# Fitting a nanobody to a topoisomerase surface

The nanobody in this tutorial covers a patch of strands, neighbouring loops and a short helical stretch, where hydrophobic side chains lie among charged ones. The patch belongs to a Euryarchaeota protein annotated as the A subunit of a type IIA topoisomerase (DNA gyrase/topo II, topoisomerase IV), and the sequence may represent just one domain.

Target sequence: MGSYFRGDVLLAPLCIAPGRGQKTRPVVVLATRGRSDLVVSPVSGSPPFEGPVVPLSLTDFSEGGLALSGDSYLLTTRICTIRAADVVGKKGRLSEEAIRELLP

Starting nanobody: QVQLQESGGGLVQPGGSLRLSCTASESLSSITFMGWYRQISGKERELVARILIGLNWTDYSDSVKGRFTITRDNTKNTVYLQMNSLKRGDTAVYYCNAETYRGSTSYNIWGQGTQVTVSS

Structure prediction before any mutation:
């Protein structure tokens, strides 16, 4: 049923670090996984403390975007799977150039 | 055009182990995901395990977690699937897969498949 593709930017509940509850966060779709799941990378307003710094800007979007409030970062050390049915909504989509240059 | 060469299948008793290999004809750096799917007789091909090459992130089906381990050796353009604690339900043809992306579009390359049979 999911109609989400690599490069889509979604809002979804996400399992977070141990000892923390599930929170709704922006994510970028990296791949589908079977018929019902997605491999995603979370997006944060803060740069990661360790690992690659992958900034996202509004010029990386071909549709929509994340909130107007500032900087966003792709957290490639936090990749996980989610169920497409749990997606809250679509926030936008990255351009083909951004998909090619920024996503693993 | 990338080609995949698989090896390592065979017949094993329940509780036994096998190790599968899959070698790509080109550098793994052009591949996004590499790993194995399997086709159990009468069922659709399903994910077993794969590696997101650029980040060394691994993805296992629930049915094999804790029993199977996927690893890679970039210098040999090879991934390995160590299959431990094998069960009769693991009997299947195992296919190596390499998935690449050109922008948002995926392209898949498949090996010929190797039979794994778990039988007493």

All structures and binding effects described here come from computation, and none is an experimental measurement. Numbering runs sequentially along each chain and follows no antibody scheme. Every mutation is in the binder, and each design is built on and compared with the running best.

## 1. T100→L

What does T100→L do in CDR3? Predicted affinity increases, and this design becomes the running best. Neither threonine nor leucine keeps a steady hold on the target here. Elsewhere, binder L47 begins to pack against target R33, so the benefit may be indirect.

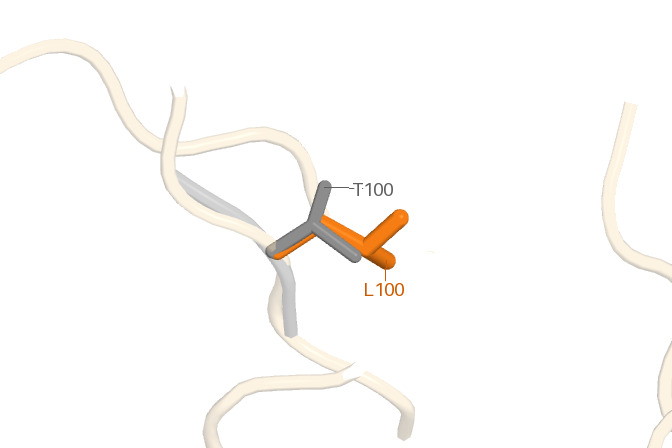
T100→L, with the old side chain gray and the new one orange; target residues, blue in close-ups, are too distant to appear here. The close-ups each come from a single predicted structure, whose polar contacts are dashed; the discussion ignores those that don't recur across predictions.

## 2. N56→D

Does adding a negative charge to CDR2 with N56→D matter? The mutation is predicted to be harmless but brings no clear gain, so N56 stays. Neither residue makes lasting contact with the target, which probably leaves the charge without a partner.

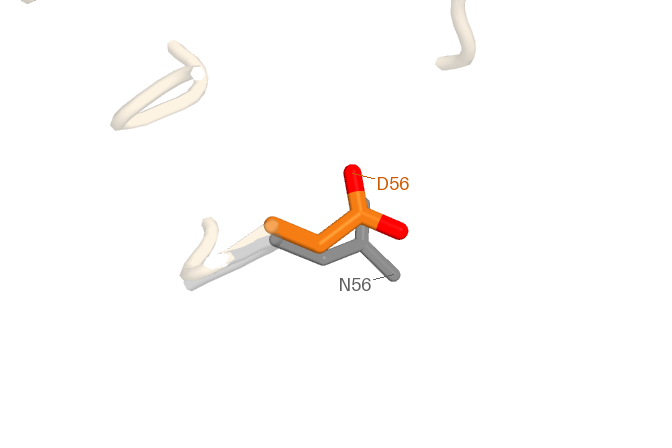
N56→D, with no target residue near enough to draw.

## 3. S104→K

How does CDR3 respond to the long, positive side chain of S104→K? Predicted affinity decreases, and S104 is kept. Serine hydrogen-bonds to target E96 through both backbone and side chain. Lysine gives up these bonds to lie against target F5 and R93, close to the arginine's like charge. Binder Y101 gains contact with target A31, while binder W57 loses target C80. The lost bonds and repulsion plausibly outweigh the new packing.

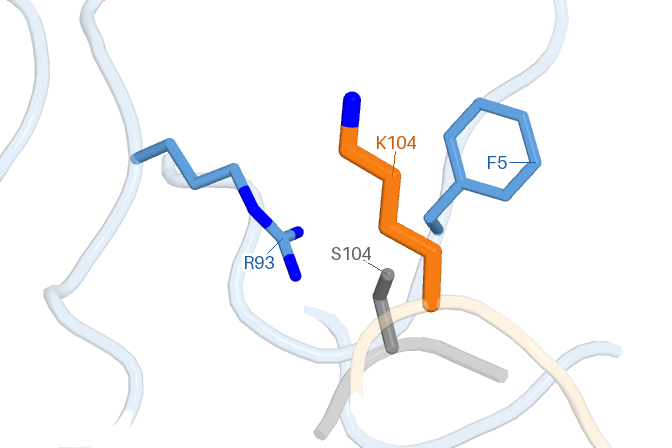
S104→K beside target F5 and R93, with the old binder laid onto the new pose.

## 4. M34→V

What follows from M34→V, a shorter, branched residue in CDR1? Predicted affinity is about the same, and the running best retains M34. Although its neighbour F33 touches the target, position 34 has no steady contact with either side chain.

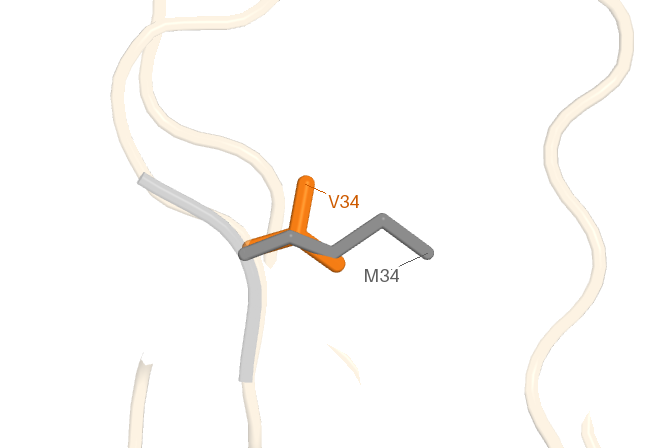
M34→V, with no target residue within drawing distance.

## 5. S104→A

What happens when S104→A removes a hydroxyl group? It is predicted to weaken binding greatly, so serine remains. Alanine preserves the backbone hydrogen bond to target E96 but cannot make the side-chain one. Since it adds neither bulk nor charge, the result suggests that the hydroxyl's bond matters in itself.

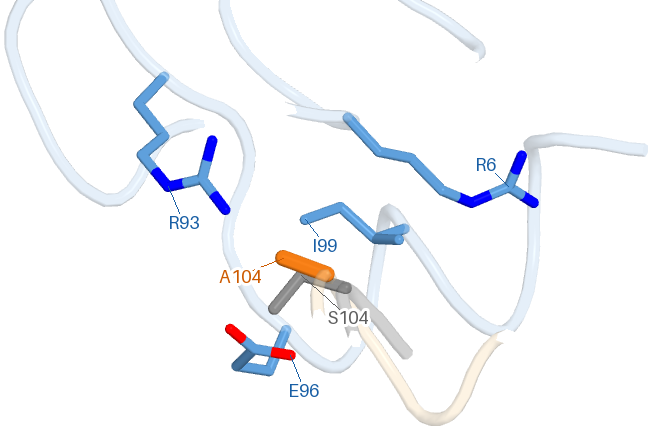
S104→A with target R6, R93, E96 and I99.

## 6. D59→Y

How does D59→Y, an aromatic ring in place of a CDR2 acid, fare? Predicted affinity decreases sharply, and the mutation is dropped. Aspartate rests against target R33 and forms a salt bridge with it. Neutral tyrosine cannot supply that charge pairing, a likely cause, though the variant's placement is too uncertain to describe new contacts.

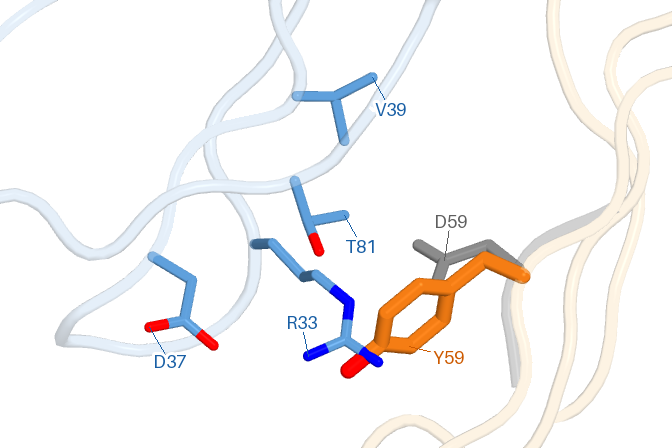
D59→Y laid onto the earlier design's pose, with target R33, D37, V39 and T81.

## 7. G54→A

What does the extra methyl group of G54→A do in CDR2? It is predicted to strengthen binding and joins T100→L in the running best. Glycine has no stable target contact, whereas alanine reaches target P104. Proline's nonpolar ring suits a methyl group, which may explain the gain.

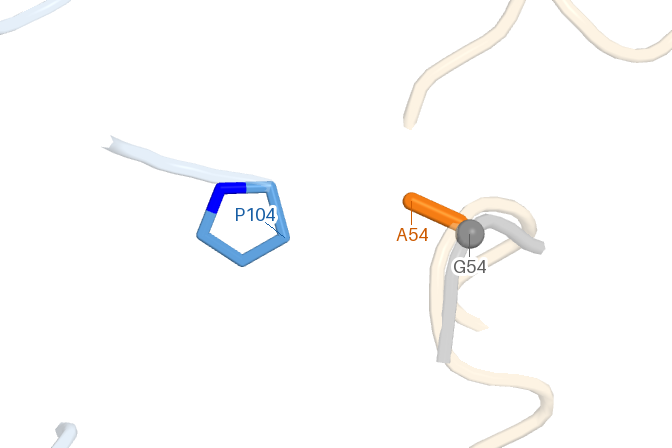
G54→A next to target P104.

## 8. D59→Q

What comes of D59→Q, which keeps the position polar? This is predicted to diminish binding severely, so D59 stays. No reliable bound arrangement emerges. Glutamine can form hydrogen bonds but, like tyrosine, lacks the charge for a salt bridge with target R33. Together, the two variants point to a need for the acid.

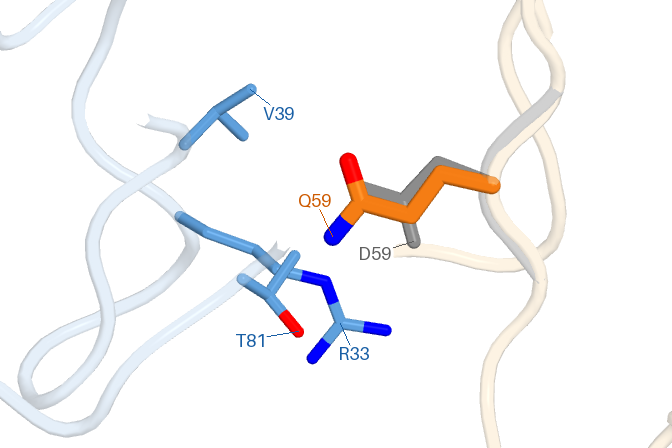
D59→Q laid onto the earlier design's pose, with target R33, V39 and T81.

## 9. L52→N

How does L52→N, similar in size but polar, affect CDR2? It is predicted to be very harmful, and leucine is retained. L52 sits against target P104, while the asparagine variant cannot be placed with confidence. An amide is presumably a poor match for this nonpolar spot.

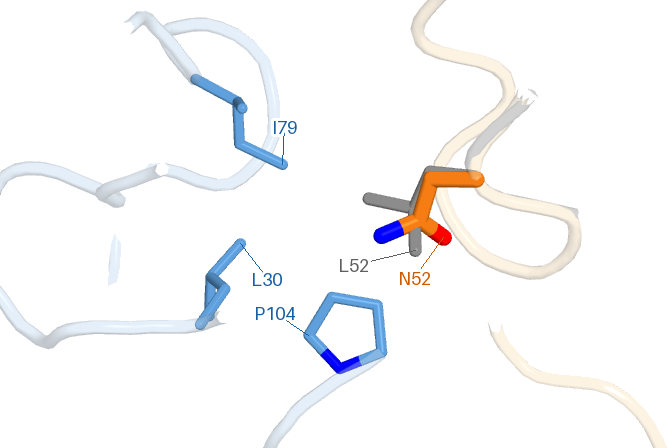
L52→N laid onto the earlier design's pose, with target L30, I79 and P104.

## 10. S104→R

What does arginine, a versatile hydrogen-bond donor, bring in S104→R? Predicted affinity decreases steeply, leaving the running best unchanged. Serine at this stage bonds to target R93 as well as E96. Arginine loses those bonds and presses against target F5 and R93, bringing positive charges together as lysine does. A new contact between binder Y101 and target A31 apparently cannot compensate.

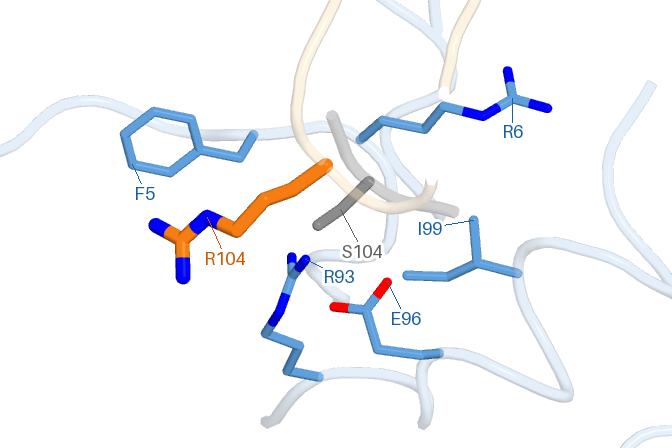
S104→R among target F5, R6, R93, E96 and I99.

## 11. L55→W

What happens when L55→W enlarges a hydrophobic CDR2 residue? The mutation is predicted to boost binding and is carried forward. Leucine touches target T76 and P104; tryptophan keeps both and adds L30 and I79. Its broad ring probably covers this largely nonpolar patch more fully.

The surroundings shift too. Binder T32 meets target P104, and the backbone of binder G103 bonds to target R6. Meanwhile, binder L47 loses target R33, binder A54 loses target P104, and binder R50 gives up a hydrogen bond to the backbone of target T32.

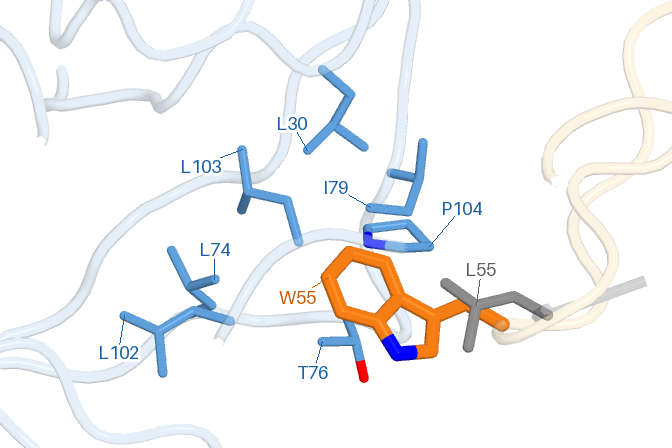
L55→W with target L30, L74, T76, I79, L102, L103 and P104.

## 12. L52→V

Does it matter if L52→V shortens the side chain but keeps it hydrophobic? It is predicted to weaken binding substantially, so L52 stays. Leucine now contacts target I79 and P104, and the valine variant finds no dependable pose. Taken with asparagine, this suggests that the site needs leucine's reach and shape as well as its nonpolar character.

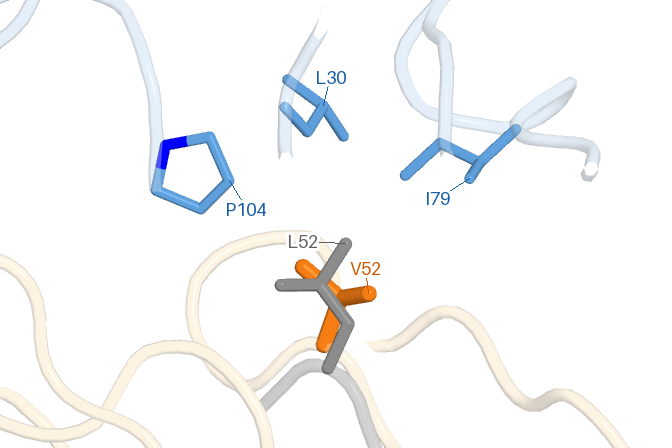
L52→V near target L30, I79 and P104.

## 13. S104→Y

What if S104→Y carries the hydroxyl on a large ring? Predicted affinity decreases, and serine is kept. Tyrosine packs against target R93, E96 and I99, and hydrogen-bonds to target S62 and the backbones of L94 and E96. Binder W55 also gains target L103. However, serine's own bonds to E96 disappear, as does the bond from binder G103 to target R6. The original bonding geometry seems worth more than the added contacts.

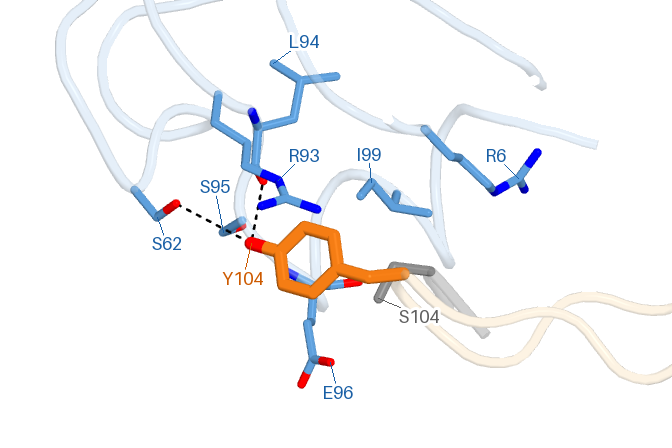
S104→Y with target R6, S62, R93, L94, S95, E96 and I99.

## 14. W57→E

How does CDR2 take W57→E, an acid in place of an aromatic residue? The exchange is predicted to be highly harmful and is not adopted. Tryptophan spans target V39, I79, C80 and T81 and hydrogen-bonds to the backbone of I79. The variant's pose is unresolved, but glutamate offers neither a broad nonpolar face nor a side-chain donor, which likely explains the loss.

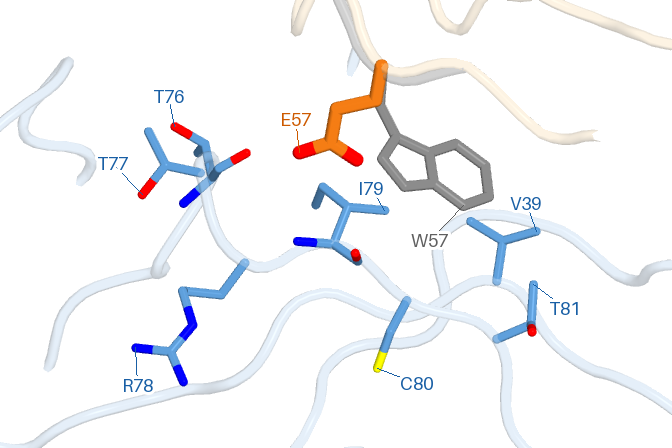
W57→E laid onto the earlier design's pose, with target V39 and T76 through T81.

## 15. G103→D

What results when G103→D puts an acidic side chain into CDR3? Predicted affinity decreases markedly, so glycine remains. Its backbone hydrogen bond to target R6 is lost, and aspartate only grazes target R100. Binder A54 and W55 pick up target P104 and L103, respectively, without rescuing the design. Glycine may allow a loop shape that aspartate disfavors.

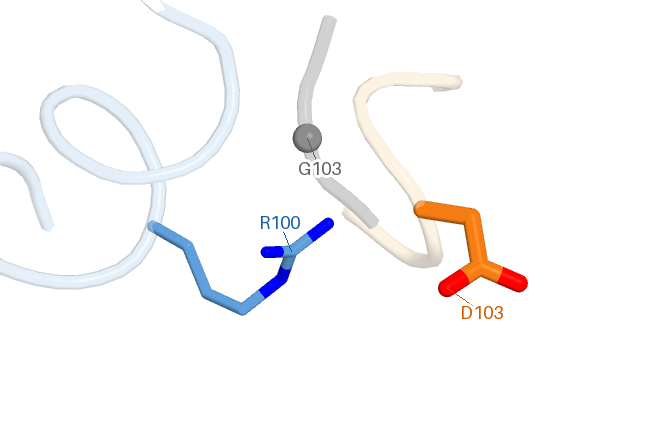
G103→D near target R100, with the old binder laid onto the new pose.

## 16. Y101→E

What is the effect of Y101→E, which trades a CDR3 ring for a negative charge? It is predicted to diminish binding greatly, and Y101 is retained. Tyrosine lies against target R6. Glutamate could in principle pair with that arginine, yet no convincing complex emerges. The ring's flat packing surface may be what counts.

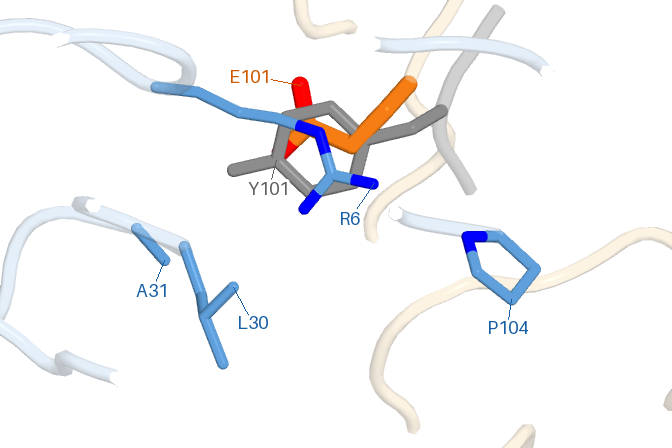
Y101→E with target R6, L30, A31 and P104.

## 17. F33→G

What does removing a CDR1 side chain through F33→G do? Predicted affinity decreases by a wide margin, and F33 stays. Phenylalanine covers target A31, while glycine makes no steady contact. Binder T32 and L52 both lose target P104, though binder A54 gains it. Binder R50 leaves the like charge of target R33 and bonds to the backbone of target T32. The ring therefore seems to support neighbouring packing as well as its own.

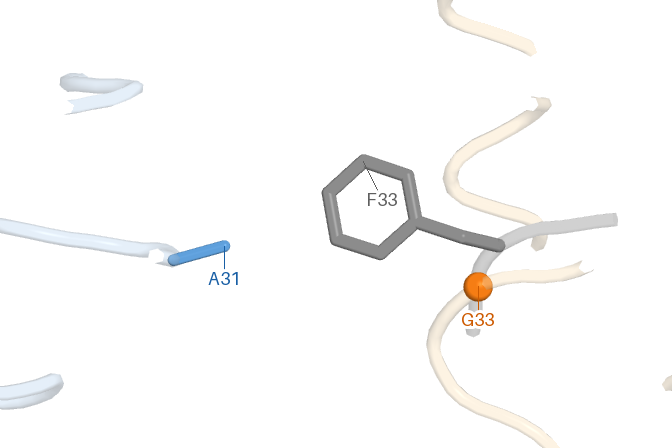
F33→G beside target A31.

## The resulting design

The overall best design carries G54→A/L55→W/T100→L. Its predicted affinity is far higher than that of the starting nanobody, and its interface is modelled with confidence.

Final sequence: QVQLQESGGGLVQPGGSLRLSCTASESLSSITFMGWYRQISGKERELVARILIAWNWTDYSDSVKGRFTITRDNTKNTVYLQMNSLKRGDTAVYYCNAELYRGSTSYNIWGQGTQVTVSS

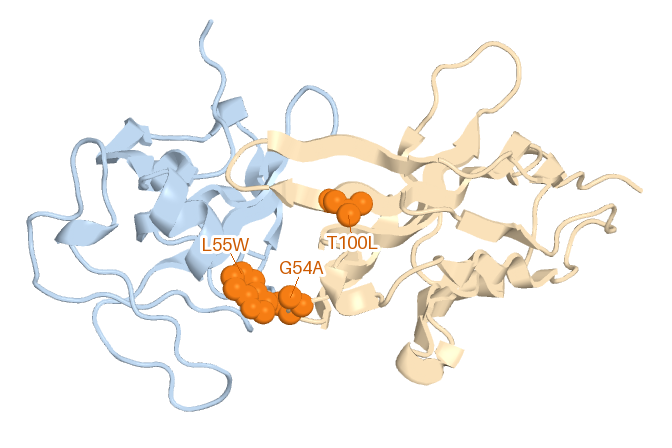
The whole final complex, with the target pale blue, the binder pale orange and side chains that differ from the start as orange spheres.

## What this target wants from a binder

The predictions favor a hydrophobic centre supplied by CDR2. Binder W55 and W57 spread broad rings over the area around target I79, and L52 fits against target I79 and P104. Aromatic residues also suit binder positions 33 and 101, facing target A31 and R6. Binder A54 and L100 are each predicted to be helpful when introduced, although neither has a steady target contact in the final complex.

Around that centre, the predictions favor precise polar partners: aspartate at binder position 59 for target R33, serine at 104 for target E96, and glycine at 103 for a backbone bond to target R6. The mutations tried at binder positions 34 and 56 make little difference.

The same predictions argue against shortening the binder's L52 or making it polar, neutralizing D59, removing the ring of F33, or placing acids at 57, 101 or 103. At binder position 104, they disfavor losing the hydroxyl, adding bulk or bringing a positive charge near target R93.